How does a small helical protein grip a surface where greasy side chains mingle with charged groups and exposed backbone? It must cover the hydrocarbon while giving polar groups partners to replace the water they lose. Here a 74-residue minibinder faces an RNA methyltransferase from Pseudomonadota. Every structure and outcome below is predicted by a model, not measured in an experiment.

Target sequence: MCVGIPLQIVTLNSPFTALCRGAQGEETIDLSLVGPQPPGTWLMTFLGAAREVIDANTAAQIQQALDAVAAALGGATDLDAHFADLINREPQLPDFLQPPA

Starting binder: PSRNMKLAMNIVALLAQQPALSDETLEDLGENIAEKLEELDFTDEDMRFVRENYGVDSPAEFMRYGVREIIAHR

Predicted structure:
């Protein structure tokens, strides 16, 4: 199962290995592809390795999307209150993805 | 569109607004989300909507298509 998720560095184990934390808990991440990063850095990770460094705002937005889908799958009782922007707002797709008028 | 279909469309819109993400990361993230969308309930109207407007068979395929189009257009 392929998983692209945002994780934040909590503790460096070495220059190229870090304990990271995300919505699902903590995971040890290989930093070889991105190089050494300080604690607090947000990463997009794949199969236990950091693929790229992202900023906190990007990480938060991606996590909101992942959380909304997970909540929808789990039948959350208060889904609309947590994810109103992703559920109740009319989608503002880019021009090349707008449905034909 | 249903609530779940609006969620899918809003996620594609959100991904389109992430210029810092690499093409490879967008593809992996899009596939992860598409797999989860396959497990959600969608109406026959949702299936018809994506077929008529995007030429795809499901909201999960709409997610994959949307990501490919974002990458192609940036």
């Amino acid at each position: 199962m392929c998983v692209g998720i945002p994780l934040q560095i909590v503790t460096l184990n070495s220059p190229f290995t870090a304990l990271c934390r995300g919505a699902q808990g903590e995971e040890t991440i290989d930093l070889s592809l991105v190089g050494p990063q300080p604690p607090g850095t947000w990463l997009m990770t794949f199969l236990g390795a950091a693929r790229e460094v992202i900023d906190a705002n990007t990480a938060a937005q991606i996590q909101q999307a992942l959380d909304a889908v997970a909540a929808a799958l789990g039948g959350a009782t208060d889904l609309d209150a947590h994810f109103a922007d992703l559920i109740n707002r009319e989608p503002q797709l880019p021009d090349f993805l707008q449905p034909p008028a | 569109p249903s609530r779940n279909m609006k969620l899918a469309m809003n996620i594609v819109a959100l991904l389109a607004q992430q210029p810092a993400l690499s093409d490879e990361t967008l593809e992996d993230l899009g596939e992860n989300i598409a797999e989860k969308l396959e497990e959600l309930d969608f109406t026959d109207e949702d299936m018809r909507f994506v077929r008529e407007n995007y030429g795809v068979d499901s909201p999960a395929e709409f997610m994959r298509y949307g990501v490919r189009e974002i990458i192609a257009h940036r």

The binder's helix 1 follows the target's helices and an adjoining loop, helix 2 reaches its strands and N-terminus, and helices 3 and 4 meet its tail. Swapped residues always belong to the binder, and their contact partners to the target. Each design is built on and compared with the current lead, initially the starting binder.

## Design 1

What do R3P, N4Y and K6R in helix 1 do alongside N32D in helix 2?

Result: The modelled interface improves, making this the current lead. P3 keeps the contact with target I87, Y4 adds a ring against A72 and F83, and D32 settles against V3. Where lysine only grazed the target, R6 forms a salt bridge with E90 and hydrogen-bonds to the I87–R89 backbone. Arginine's many donors plausibly suit this loop, but the swaps share the credit.

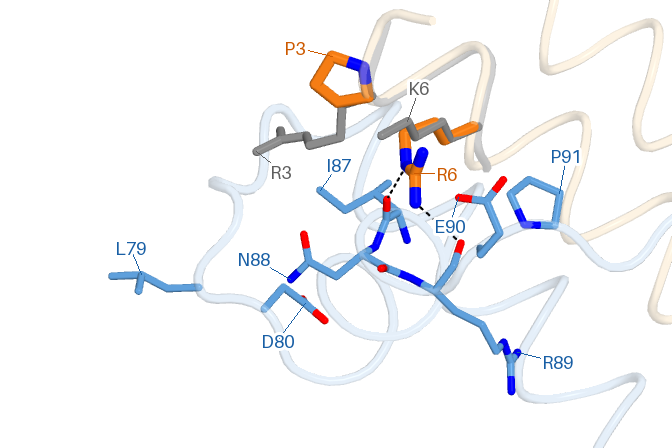
K6R and R3P near target I87, R89 and E90, with old side chains gray, new ones orange and target residues blue. Here and below, any dashes link polar atoms that lie close in one sampled model; some don't hold up in repeat predictions, and the text doesn't count them.

## Design 2

How does the binder fare with T25K, L29I, Y54S and H73Y?

Result: The swaps are predicted to be very harmful. No reliable binding pose emerges, so the cause is unclear. Previously, T25 hydrogen-bonded to target E52, L29 touched I62, Y54 bonded to the L97 backbone and H73 met F96.

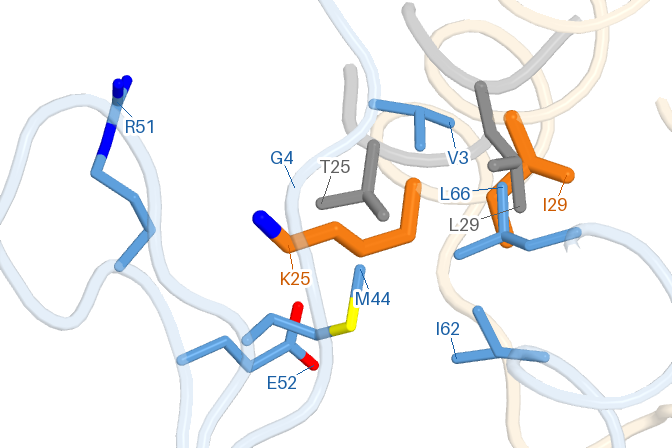
L29I and T25K near target M44, E52 and I62.

## Design 3

What follows from L21R, T25V and H73I?

Result: The modelled interface deteriorates. In the loop after helix 1, R21 trades leucine's contacts with target T58 and I62 for E52. V25 resembles threonine in shape but lacks the hydroxyl that bonded to E52, a possible cost. I73 still meets F96.

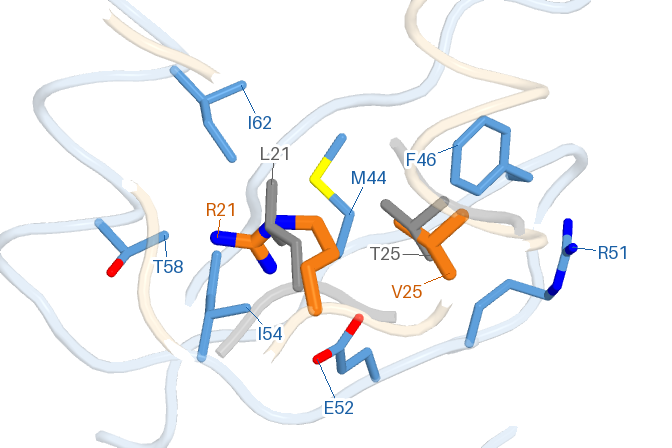
T25V and L21R near target E52, T58 and I62.

## Design 4

What happens with L7N and N10I in helix 1, plus F49Y?

Result: This set is predicted to be harmful. Polar N7 touches L79 but gives up leucine's greasy seat on A68, F83 and L86. I10 reaches F83, yet its side chain cannot reproduce asparagine's bonds to the target backbone. Position 49 stays marginal.

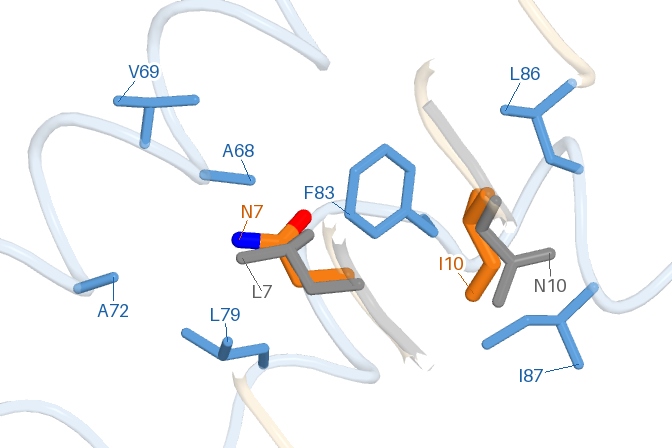
L7N and N10I near target A68, F83 and L86.

## Design 5

Where do R6H, N10L, L29S and H73Y take the binder?

Result: The modelled interface deteriorates sharply, leaving no trustworthy pose. The swaps remove both side chains that bonded to the target loop around R89, along with the leucine on I62. Their separate effects are unknown.

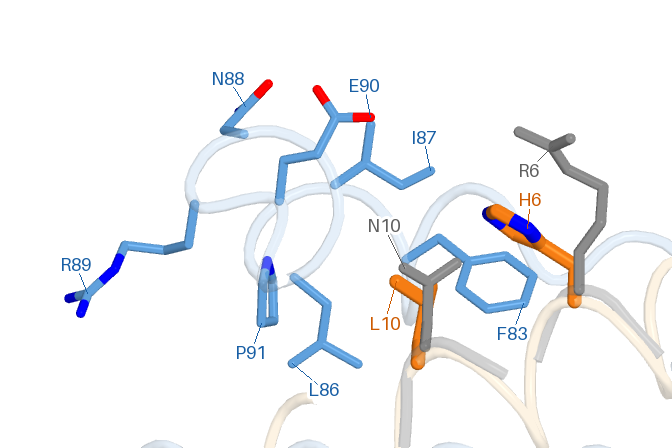
N10L and R6H near target L86, R89 and E90.

## Design 6

What comes of V12A, D32R, D46E and E69I?

Result: Together they are predicted to be harmful. R32 exchanges the V3 contact for I5 and a backbone hydrogen bond to C2, while the smaller A12 largely lets go of L93, which may matter more. I69 keeps F96 and L97, and position 46 remains out of contact.

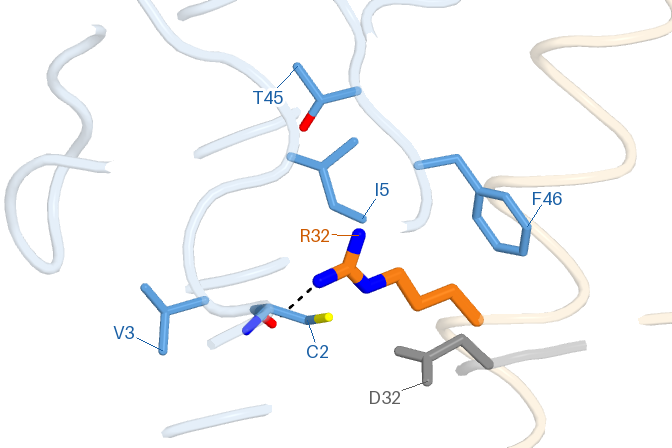
D32R near target C2, V3 and I5.

## Design 7

What is the effect of I11L in helix 1, F49V in helix 3 and G66S in helix 4?

Result: The combination is predicted to be helpful and becomes the current lead. Isoleucine met target A65, whereas L11 also reaches V69 and F83, perhaps because branching farther from the backbone fits this hydrophobic patch. S66 rests on L97, and V49 loses a faint touch on P99. No swap is tested alone. Neighboring contacts also rearrange: binder L7 moves from L86 to L79, and binder N10 loses its bond to the L86 backbone.

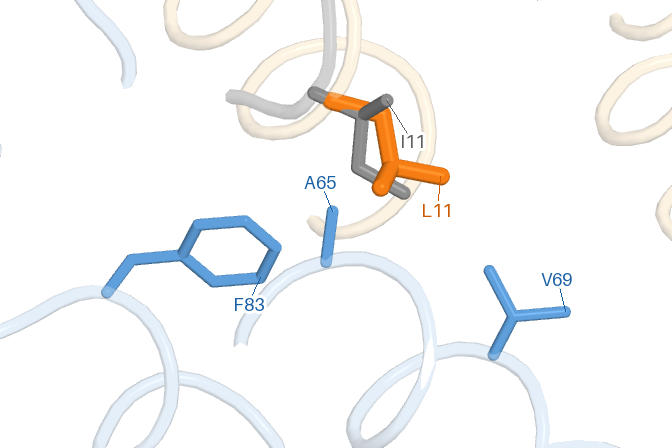
I11L near target A65, V69 and F83.

## Design 8

How do R6F, E24D and T25F play out?

Result: The modelled interface deteriorates greatly. By now R6 forms salt bridges with target D80 and E90 and bonds to the R89 backbone, while F6 merely lies against I87 and P91. F25 touches V3, M44 and E52 but loses threonine's hydrogen bond. Ring packing seems a poor substitute for these polar links. D24 has no lasting contact.

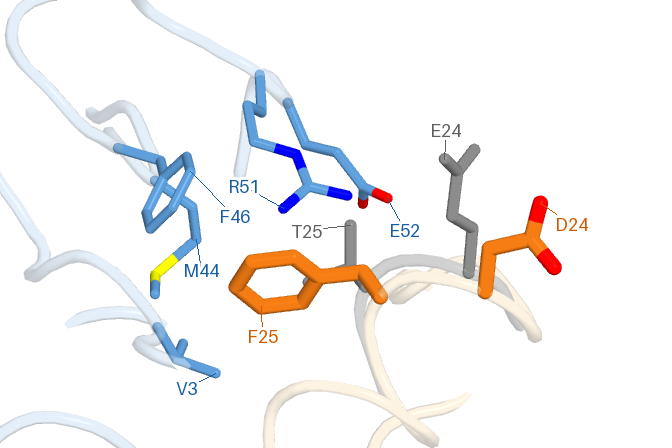
T25F and E24D near target M44, R51 and E52.

## Design 9

What do Y4W, L11V and F62L change?

Result: They are predicted to be harmful. W4 adds A76 and T77 to tyrosine's partners, but the shorter V11 keeps only F83, and L62 in helix 4 leaves L93. The lost hydrophobic cover may outweigh the larger ring.

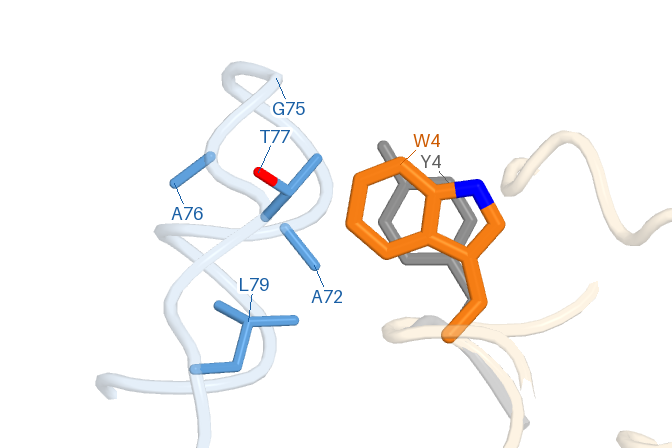
Y4W near target A72, A76, T77 and L79.

## Design 10

How does the binder respond to N10V, E24P, L40F and N53H?

Result: The prediction is strongly harmful, with no dependable pose. N10 had touched target F83 and P91, L40 had covered A72 and L73, and N53 had met P99. Proline might disturb helix 2, but no single cause can be identified.

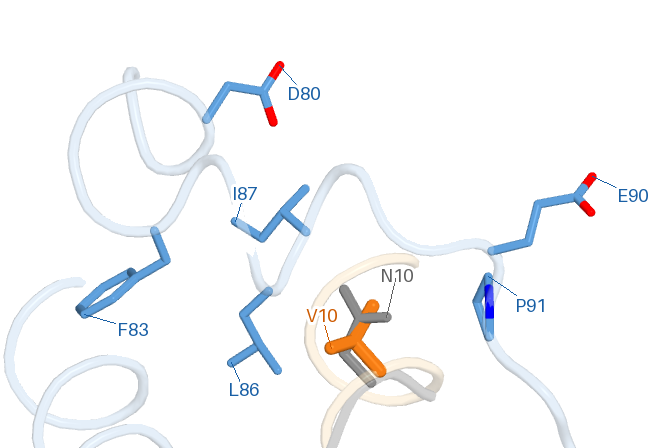
N10V near target F83 and P91.

## Design 11

What about D32E and K36P in helix 2, with E69N?

Result: The modelled interface deteriorates. The longer E32 keeps V3 but loses the hydrogen bond that aspartate now makes to the target's G4 backbone. P36 and N69 retain their predecessors' partners, although proline, lacking a backbone NH, may strain the helix.

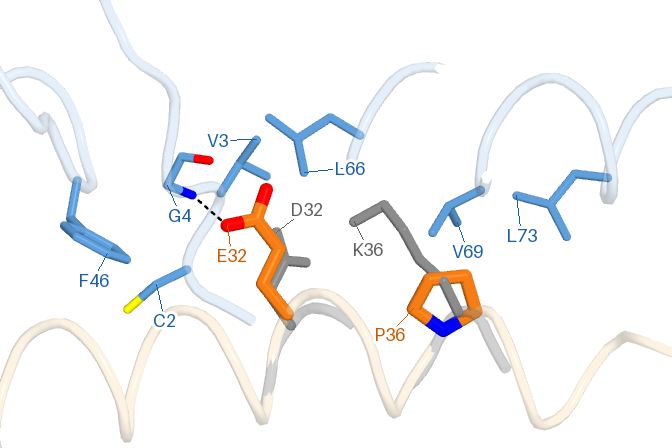
D32E and K36P near target G4, V69 and L73.

## Design 12

What do A13Q, L21Y and K36I produce?

Result: The modelled interface deteriorates severely, and the binder cannot be placed with confidence. A13 had sat close to target L86 and L93, L21 on T58, and K36 across V69 and L73. Crowding at 13 or 21 is possible but unproven.

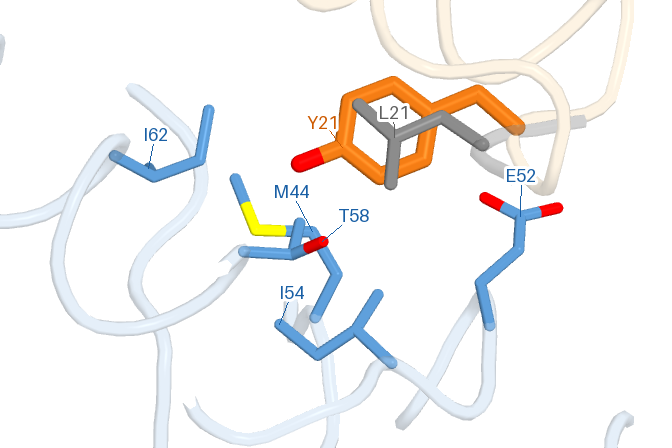
L21Y near target E52, T58 and I62.

## Design 13

How do A16L, L29I, L40N and H73N fare?

Result: These swaps are predicted to be very harmful. L16, I29 and N73 keep the same partners, but polar N40 nearly abandons target A72 and L73. Binder R6 also loses its salt bridge to D80. Both losses may contribute.

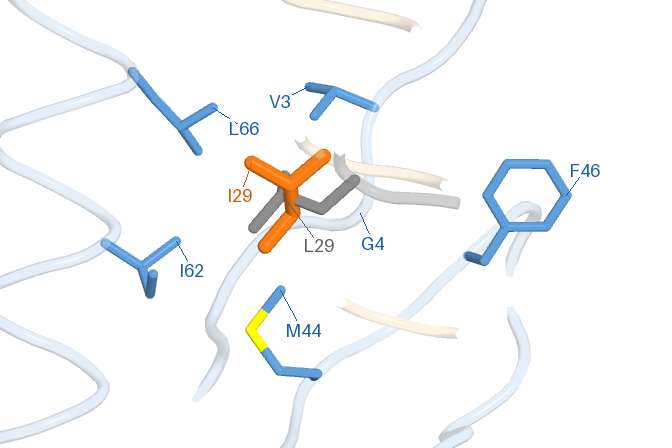
L29I near target M44 and I62.

## Design 14

What follows from R6M, L7R and L40N?

Result: The modelled interface deteriorates badly, and the binder shifts. Neutral M6 touches I87 and P91 but forfeits arginine's salt bridges. R7 bonds to the G75 backbone while leaving A68 and L79, and N40 detaches from A72 and L73. Charge seems misplaced, removed from the acidic loop and added to a greasy patch.

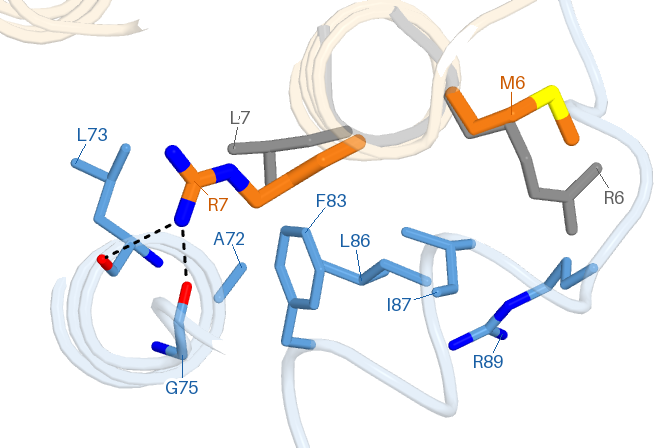
L7R and R6M near target G75, F83 and I87, with the old binder laid onto the new pose.

## Design 15

What happens with P3R, Y4N, R6K and D32N, which restore the starting residues?

Result: The reversal is predicted to be harmful. R3 moves from T77 to F83 and I87, N4 loses most of tyrosine's packing, and N32 drops the G4 bond. K6 bonds to the I87 backbone but forms no salt bridge, suggesting that positive charge alone is insufficient.

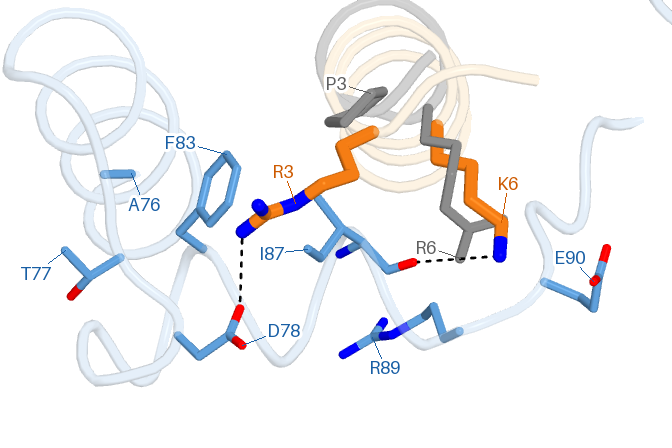
R6K and P3R near target T77, I87 and E90.

## Design 16

What is the outcome of L7F, D32N and K36R?

Result: The modelled interface deteriorates. F7 adds V69 and A72, and R36 adds M1, but binder Y4 loses A72 and N32 lacks the G4 bond. The new ring may simply displace its neighbor.

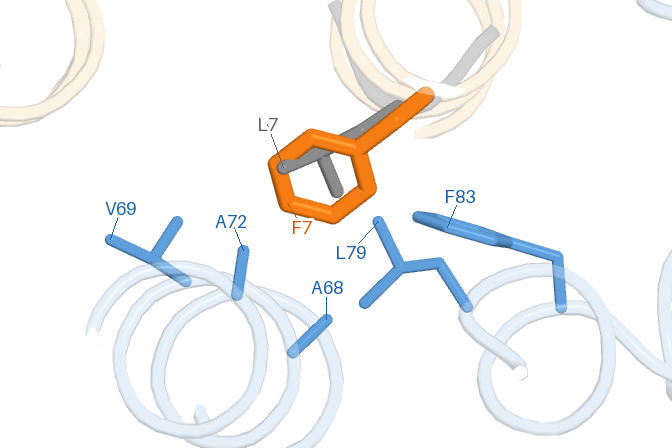
L7F near target A68, V69, A72 and F83.

## Design 17

What do L14F, E35Y, S66D and I70Y bring?

Result: This group is predicted to be harmful. F14 trades F83 for I62, while Y35 and Y70 lose target M1 and F96, respectively. D66 still touches L97, but binder V12 and A16 slip off L93 and P94, suggesting a looser hold on the tail.

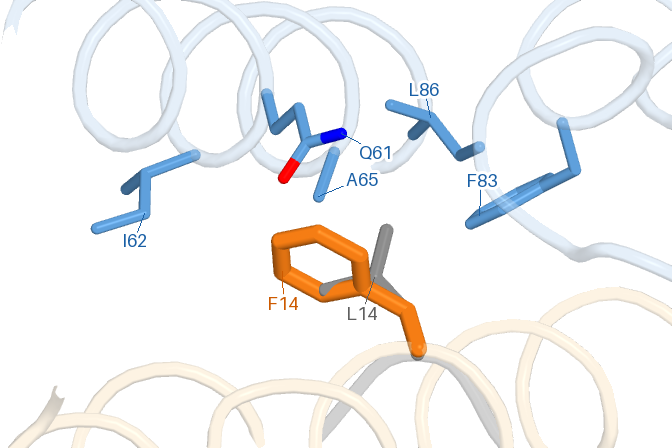
L14F near target I62, A65 and F83.

## What this target wants

Design 7 is the best overall, with a confidently predicted interface that improves on the start. It carries R3P, N4Y, K6R, I11L, N32D, F49V and G66S.

Final binder: PSPYMRLAMNLVALLAQQPALSDETLEDLGEDIAEKLEELDFTDEDMRVVRENYGVDSPAEFMRYSVREIIAHR

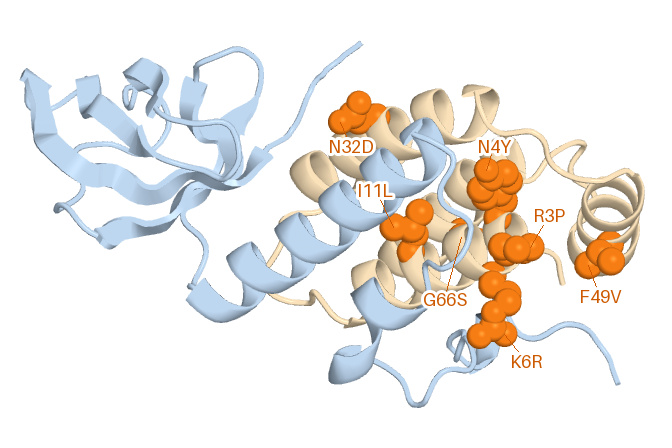
The final complex, with the target pale blue, the binder pale orange and side chains that differ from the start as orange spheres.

Because swaps came in groups, advice on single positions is inference. The predictions favor a hydrophobic face on binder helix 1, with Y4 and leucines at 7, 11 and 14 covering the target patch formed by A65, A68, V69, A72, L79 and F83. Binder L21, L29 and L40 extend that cover. Binder V12, Y54, F62 and I70 hold the target's tail from L93 to L97.

Around this core, the predictions favor well-matched polar groups: arginine at 6 for target D80, E90 and the loop backbone, threonine at 25 for E52, and aspartate at 32 for the G4 backbone. Binder S22 and D28 pair with target E52 and R51, though neither is varied.

The predictions disfavor polar residues at 7 or 40, smaller ones at 11 or 12, hydrophobic ones at 6, 10 or 25, and proline in helix 2. Extra bulk earns no reliable reward when it comes at the expense of existing contacts.